# Binder mutants against a tetracyclin repressor-like domain

The target is a Tetracyclin repressor-like C-terminal domain-containing protein from Actinomycetes.

Target sequence: MATLRRAAELFTHLVWAPAEHERPGLARLRAVCDAWARYLVEERETFPGGCLFATASIEFDARAGAVREEVARLLRVWRVRLAHDVRVAIGEGELAAGTDVEQVVFELNGIFLALNQQLQLFRDERAVERARRACERLLS

Starting 75-residue minibinder: MFLEELLSNPERRELVRRFFRDLDRELERLERGDFGDGSDDPLEEAFREAVKDYPKEDVPFLRRIFRRFFFPFRR

Folding the sequences together gives this model.
Amino acid sequence: MATLRRAAELFTHLVWAPAEHERPGLARLRAVCDAWARYLVEERETFPGGCLFATASIEFDARAGAVREEVARLLRVWRVRLAHDVRVAIGEGELAAGTDVEQVVFELNGIFLALNQQLQLFRDERAVERARRACERLLS
Amino acid sequence: MFLEELLSNPERRELVRRFFRDLDRELERLERGDFGDGSDDPLEEAFREAVKDYPKEDVPFLRRIFRRFFFPFRR
């Protein structure tokens, strides 16, 4: 758990903190996407498997008890932050009124899981541009 | 020291356990959009709602627990 807490601290510091002061809604979502992609590149060697925050569910979802609960809580906090900005973007007309909030959050997390895999297993840095384009299309 | 306080005090351990249950409930509500005050930080909103009915003397301790667990921009 110390490694997971350290990974969550680093993720918060490098991804959330730079974006936190941006205007809530679409602007902050885009800042998060940029910071997340940069984090995955710059910190690719910091933890085994890259972004521990993105991969924690894979390593811990079959485990029982307090460890699984802690992992789930950390990931839910992240989903809450993303969902909040998607809702704000809808309310301000930056995203369509019919936008499925849970679907957008699901897809954002999926994009960065894929980016992490491409960087870690395949060492394919071209995946950074693919993730950026996917985010732009998703948030348009 | 802080960890030792938790390990040696059963009442503190139960308080923390209850707090995380209440926090998880508020996080689930925020995720679904059941409430929200338009705050810039939904994690802080979840904390405020989770401790709303707790004795005021417990809140500073729970905020320290909260910060330690979620690493809010303090080192």

Every structure and binding outcome here is a prediction from modelling, not a measurement.

## 1. Mutant F20Q, G38Y

Problem: Can you tell whether F20Q with G38Y damages the interface of the parent, the best binder so far?

Solution: Yes, predicted binding suffers, so the parent stays. The binder's Gln20 lies against target Arg73 as Phe20 did, but offers a smaller, more polar surface. In a binder loop, Gly38 grazed target His84, while Tyr38 finds no lasting partner. Lost hydrophobic contact or lost loop flexibility could be responsible.

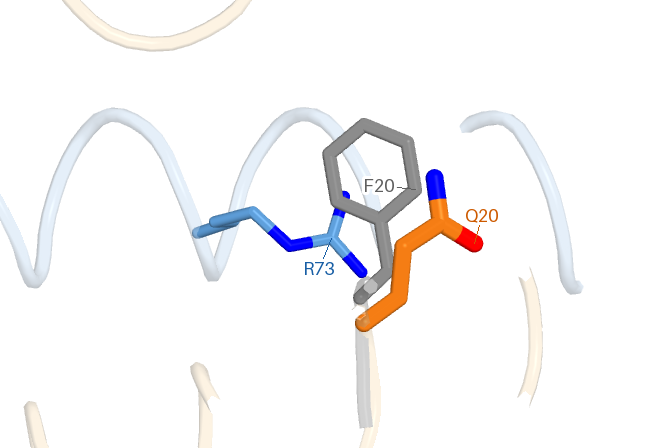
F20Q beside target Arg73, with the old side chain gray, the new one orange and target residues blue. Only one of the repeated predictions is pictured each time, with dashes for its possible hydrogen bonds; the description keeps to bonds found in a majority of the models.

## 2. Mutant L43F

Problem: Does L43F weaken the interaction with the target?

Solution: Yes, the modelled interaction weakens, and the replacement is dropped. In binder helix 3, Leu43 touched target Val77, and Phe43 also reaches Val80 and Arg81. However, binder Leu27 loses target Val77 and binder Pro42 loses target Val80. The ring probably crowds its neighbours off this hydrophobic patch.

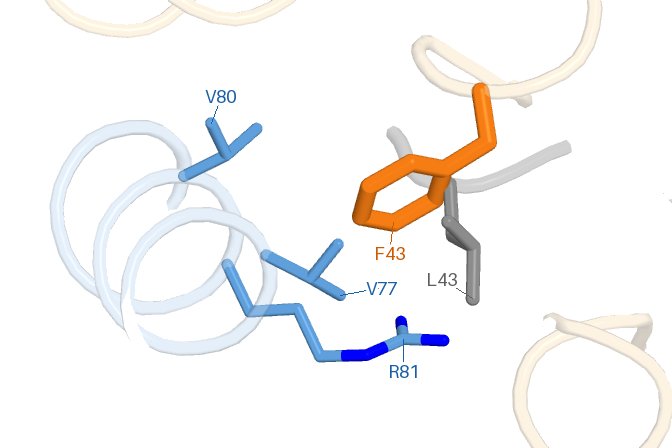
L43F with target Val77, Val80 and Arg81.

## 3. Mutant E31K, D40T, F71Y

Problem: What would you expect from applying E31K, D40T and F71Y?

Solution: Expect weaker binding, and the parent is kept. The mutant cannot be placed reliably on the target. Glu31, in binder helix 2, formed salt bridges with target Arg76 and Arg79, where lysine would face like charges. That is the likeliest cause, since the binder's loop residues Asp40 and Phe71 had little or no contact, but no replacement is tested alone.

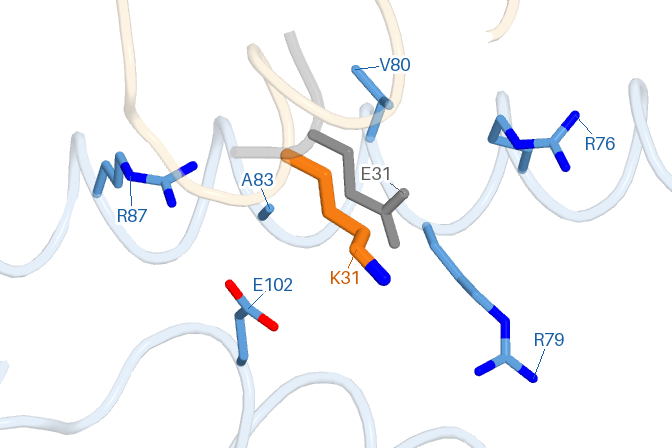
E31K with target residues including Arg76, Arg79, Val80 and Arg87.

## 4. Mutant S39I, F70Y, F73S

Problem: Can you tell whether S39I, F70Y and F73S damage the interface?

Solution: No, they likely benefit predicted binding, and this mutant becomes the parent. In binder helix 4, Phe70 rested against target Arg73 and Val77, whereas Tyr70 makes a backbone hydrogen bond with target Arg81. In the binder's loops, Ile39 skims target His84 as serine did, and position 73 stays out of contact. Binder Arg68 also approaches the like-charged target Arg5. The hydrogen bond may help, but the credit cannot be divided.

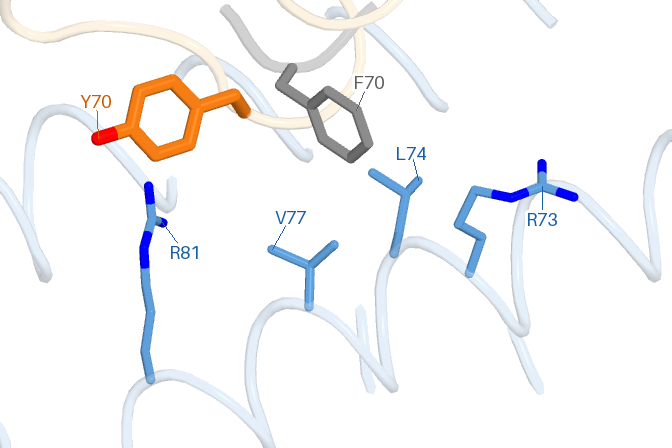
F70Y with target Arg73, Leu74, Val77 and Arg81.

## 5. Mutant L3F

Problem: Does L3F weaken the interaction?

Solution: No, the predicted interaction is essentially unaffected, and the parent keeps Leu3. Neither leucine nor phenylalanine at this site in binder helix 1 holds a contact with the target, so the larger hydrophobic surface apparently has nothing to bind.

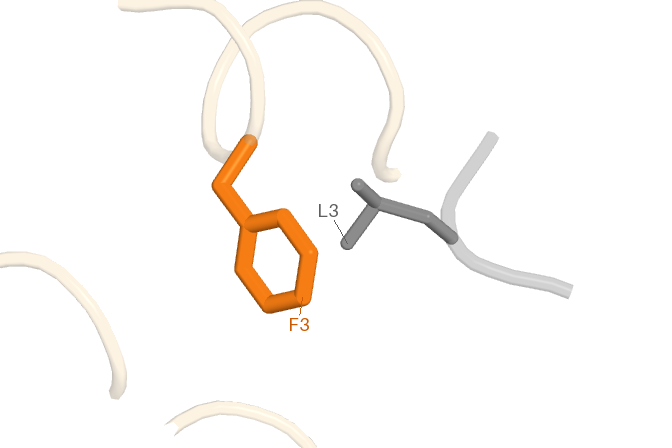
L3F, with the old binder laid onto the new pose and no target residue near enough to draw.

## 6. Mutant L27I, E31M

Problem: What would you expect from L27I together with E31M?

Solution: Expect much weaker binding, so both are discarded. The model finds no dependable placement. Binder Leu27 lay against target Arg76, Val77 and Val80, and isoleucine, branched nearer the backbone, may fit there poorly. Binder Met31 is neutral and cannot keep glutamate's salt bridges to target Arg76 and Arg79. Either change could undermine helix 2's hold.

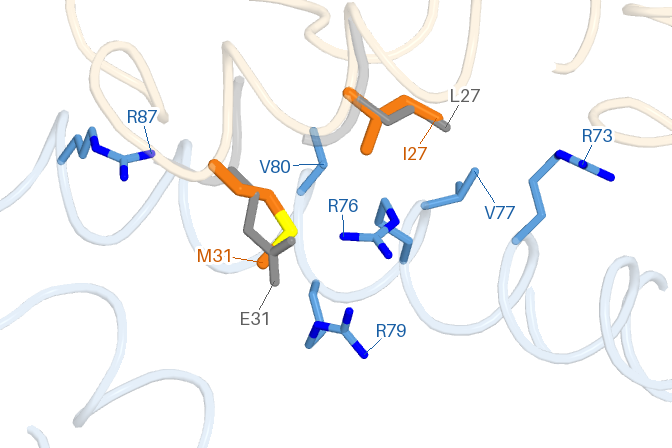
E31M and L27I laid onto the earlier design's pose, with target residues including Arg76, Val77, Arg79 and Val80.

## 7. Mutant F20E, L27E

Problem: Can you tell whether F20E and L27E damage the interface?

Solution: Yes, predicted binding suffers badly, and the parent stays. The mutant's position on the target is uncertain. Glutamate might seem suited to the target's arginines, but binder Phe20 lay along target Arg73, and binder Leu27 covered target Val77 and Val80 as well as Arg76. Burying a charge against valines is probably costly, though the replacements are not separated.

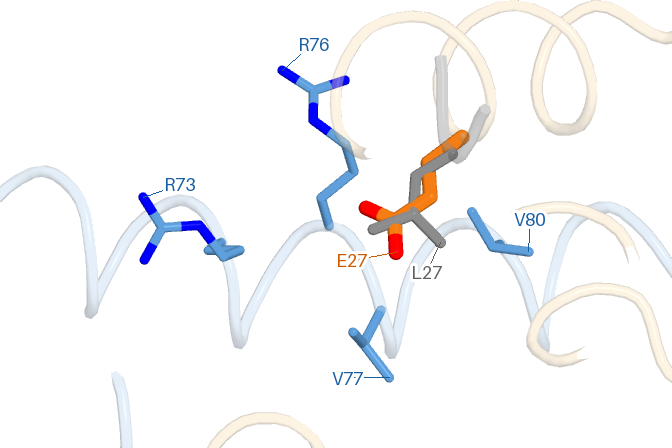
L27E with target Arg73, Arg76, Val77 and Val80.

## 8. Mutant P42D, F69W, F71T

Problem: Do P42D, F69W and F71T weaken the interaction?

Solution: Yes, the predicted interaction weakens greatly, and none is kept. No trustworthy complex emerges. Binder Pro42 sat against target Val80 and His84, a poor match for a charged aspartate. Binder Phe69 touched target Glu70, where tryptophan may be too bulky, while binder Phe71 had no stable contact. Which replacement does the harm is unresolved.

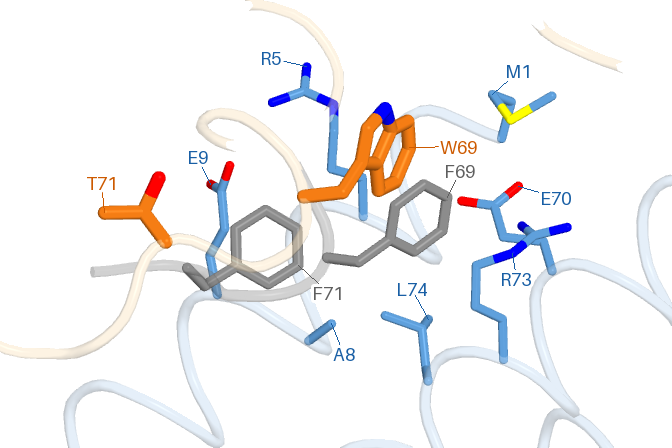
F69W and F71T with target residues including Arg5, Glu9, Glu70, Arg73 and Leu74.

## 9. Mutant G36D, Y70L

Problem: What would you expect from G36D and Y70L?

Solution: Expect stronger binding, probably, and this mutant becomes the parent. Binder Leu70 trades tyrosine's backbone hydrogen bond with target Arg81 for hydrophobic contact with target Val77. Its neighbour Phe69 gains contact with target Arg73 and Val77. Binder loop position 36 stays clear of the target as either glycine or aspartate. Better coverage of Val77 is a plausible explanation, although Asp36 could help indirectly.

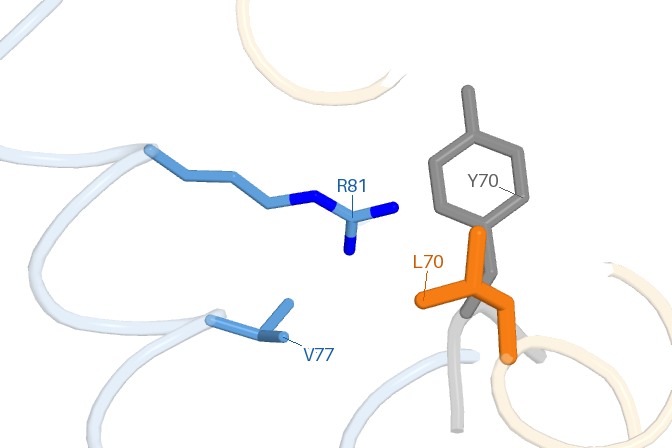
Y70L with target Val77 and Arg81.

## 10. Mutant F66Y, P72G

Problem: Can you tell whether F66Y and P72G damage the interface?

Solution: No, predicted binding likely holds, and the parent is retained. Position 66 in binder helix 4 does not engage the target with either ring. Binder Pro72 leaned on target Glu9, which Gly72 only brushes, suggesting that this loop contact contributes little.

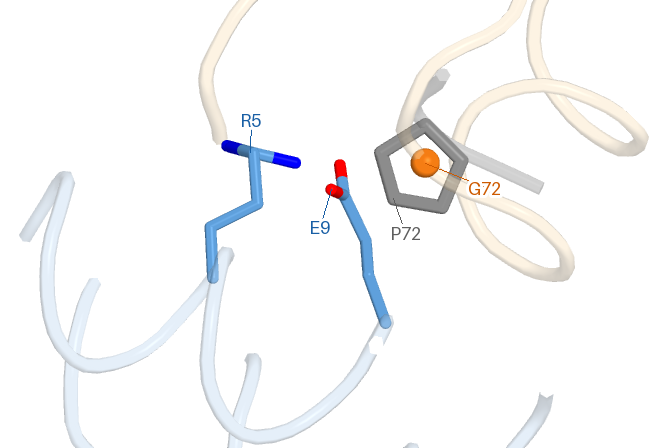
P72G with target Arg5 and Glu9.

## 11. Mutant E28S, I39T, F69Y

Problem: Do E28S, I39T and F69Y weaken the interaction?

Solution: Yes, the computed interaction weakens, so the parent stays. Binder Glu28 lay against target Arg76 and formed a salt bridge, which Ser28 reduces to a hydrogen bond. Binder Tyr69 gains a hydrogen bond to target Arg73 and contact with Glu70, but leaves Val77. Binder Thr39 grazes target His84 as before. The new hydrogen bonds may not repay the lost charge pairing and hydrophobic contact.

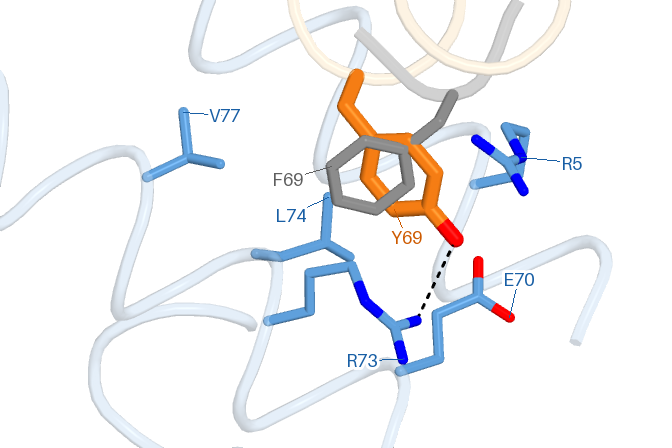
F69Y with target Arg5, Glu70, Arg73, Leu74 and Val77.

## 12. Mutant L30F, R68Q, F69S

Problem: What would you expect from L30F, R68Q and F69S?

Solution: Expect weaker binding, likely, and all are dropped. Binder Phe69 covered target Arg73, Leu74 and Val77, whereas the small Ser69 just grazes Leu74. Binder Phe30 keeps the backbone hydrogen bond to target Arg87 but loses Val80, as does binder Leu27. Binder position 68 has no lasting contact either way. Binder Leu43 and Leu70 pick up target Val80 and Arg73 respectively, apparently too little to compensate.

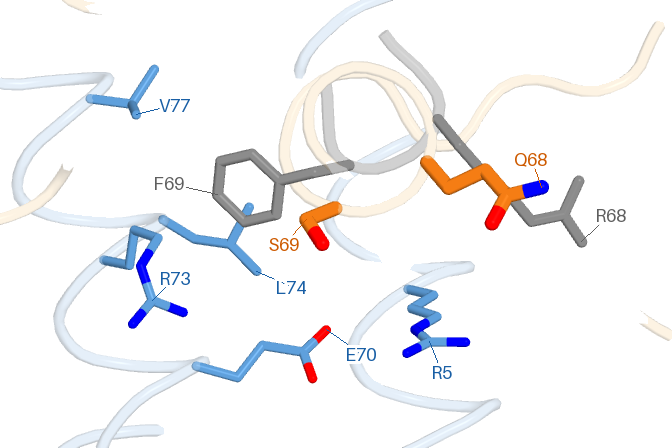
F69S and R68Q with target Arg5, Glu70, Arg73, Leu74 and Val77.

## 13. Mutant D24N, F35M

Problem: Can you tell whether D24N and F35M damage the interface?

Solution: Yes, predicted binding suffers severely, and the parent stays. Asp24, in binder helix 2, formed a salt bridge with target Arg73. Asparagine is similar in size but uncharged, and hydrogen-bonds to target Arg76 instead. In a binder loop, Met35 loses the contact that Phe35 made with target Arg87. Both losses may matter.

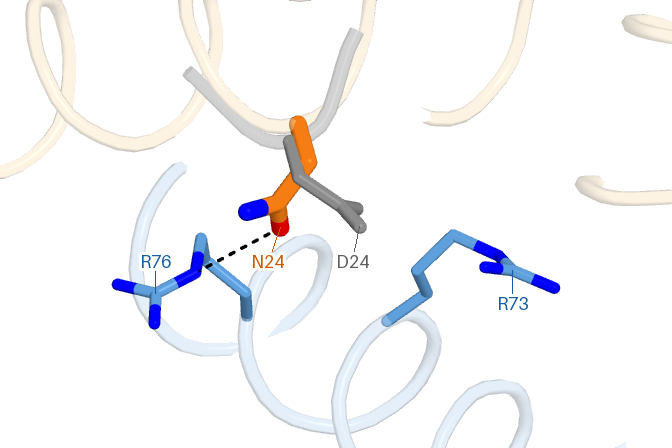
D24N with target Arg73 and Arg76.

## 14. Mutant L30A

Problem: Does L30A weaken the interaction?

Solution: No, the predicted interaction tightens, and Ala30 is carried forward. This helix 2 residue still touches target Val80, though its backbone hydrogen bond to target Arg87 disappears. Binder Leu43 gains Val80 while binder Leu27 loses it. That swap also appears in the unsuccessful mutant 12, so the contacts alone do not explain the gain. A smaller side chain may let the helices settle more comfortably.

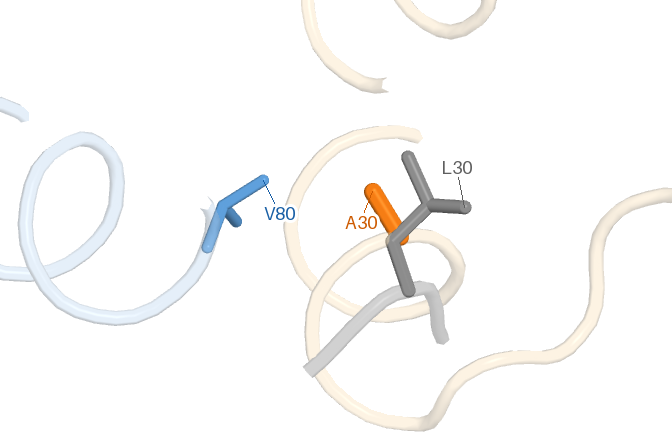
L30A with target Val80.

## 15. Mutant L23H

Problem: What would you expect from L23H?

Solution: Expect far weaker binding, so the parent keeps Leu23. This residue in binder helix 2 only brushed target Arg73, and histidine makes no lasting contact. So small a change at the interface hardly explains the loss. Leucine may support the binder's own core, where a polar ring would fit poorly.

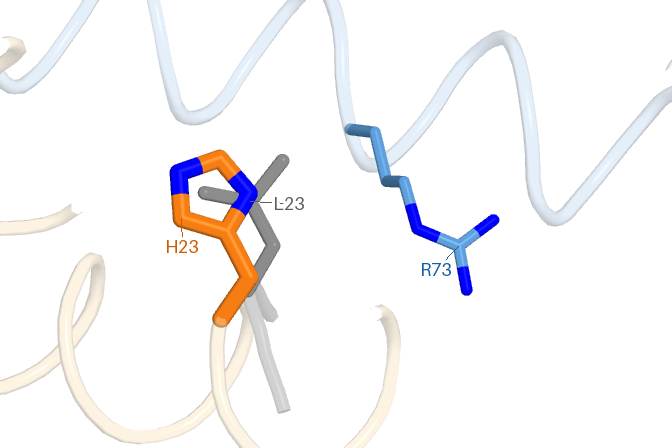
L23H with target Arg73.

## 16. Mutant D24I

Problem: Can you tell whether D24I damages the interface?

Solution: Yes, predicted binding falls steeply, and the replacement is rejected. Binder Ile24 touches target Arg73 but cannot form aspartate's salt bridge, and a regained backbone hydrogen bond from binder Ala30 to target Arg87 does not rescue it. This single replacement, together with the Asn24 mutant, suggests that the negative charge is what matters here.

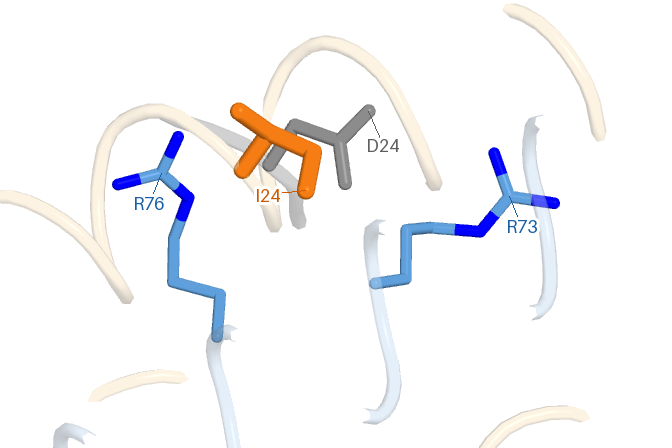
D24I with target Arg73 and Arg76.

## 17. Mutant F20L, D40P

Problem: Do F20L and D40P weaken the interaction?

Solution: No, the modelled interaction tightens, and this mutant becomes the parent. Binder Leu20 keeps a hydrophobic contact with target Arg73. Binder Pro40 skims target His84 as aspartate did, and may stiffen its loop. Elsewhere, binder Arg68 gains contact and a backbone hydrogen bond with target Arg5, and binder Phe69 reaches target Glu70. Binder Leu27 and Phe69 leave target Val77, and binder Pro72 leaves target Glu9. These mixed shifts single out neither replacement.

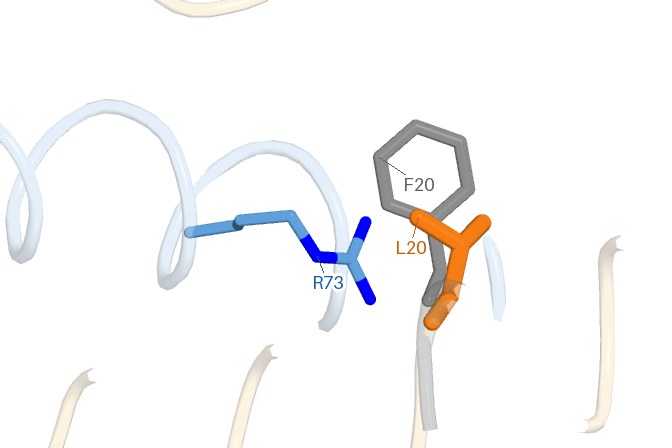
F20L with target Arg73.

## 18. Mutant L43V, F69T

Problem: What would you expect from L43V and F69T?

Solution: Expect weaker binding, likely, and the parent stays. Binder Val43 keeps target Val77 and Val80 but no longer reaches Arg81. Binder Thr69 only grazes target Glu70, Arg73 and Leu74, which phenylalanine covered. Binder Arg68 leaves target Arg5, and binder Phe71 loses its backbone hydrogen bond to target His13. Binder Leu27, Asp37 and Leu70 gain contacts, but the smaller side chains probably leave the interface underfilled.

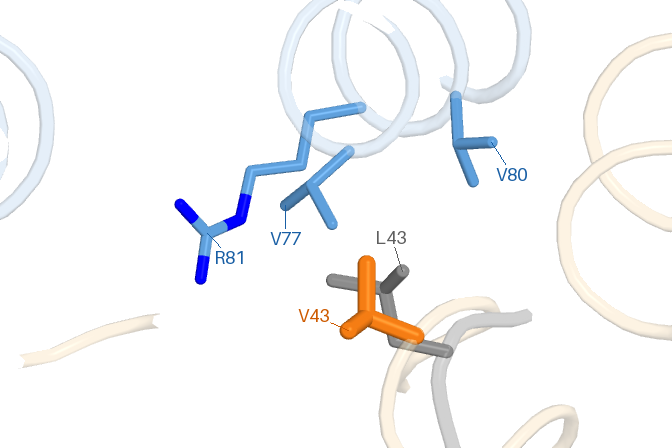
L43V with target Val77, Val80 and Arg81.

## The final design and what the target favors

The best design is mutant 17, predicted to bind far better than the start, with a confidently modelled interface. It carries F20L, L30A, G36D, S39I, D40P, F70L and F73S.

Final sequence: MFLEELLSNPERRELVRRFLRDLDRELERAERGDFDDGIPDPLEEAFREAVKDYPKEDVPFLRRIFRRFLFPSRR

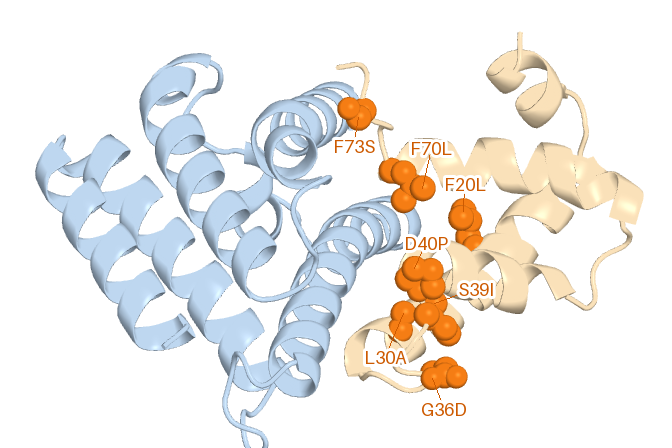
The final complex, with the target pale blue, the binder pale orange and side chains that differ from the start as orange spheres.

The predictions favor acidic side chains along binder helix 2, facing the target's arginines. Asp24 pairs with target Arg73, Glu28 with Arg76, and Glu31 with Arg76 and Arg79. The case for Asp24 is firmest, since it is also replaced alone. Binder residues 31 and 32 add backbone hydrogen bonds with target Arg87.

They also favor nonpolar side chains of the right size. The binder's Leu20 and Leu27 lie along target Arg73 and Arg76, while its Ala30, Pro42, Leu43 and Leu70 cover the patch around target Val77 and Val80. Binder Phe69 spans target Glu70, Arg73 and Leu74, and every mutant replacing it fares worse, though always with other changes. Binder Phe71 ends up against target Arg5, Ala8, Glu9, Thr12 and Leu74, but its side chain is not tested in that role.

The predictions argue against neutralizing or reversing the acidic residues, putting charges on the valine patch, making binder position 23 polar, or adding bulk at binder positions 30 and 43.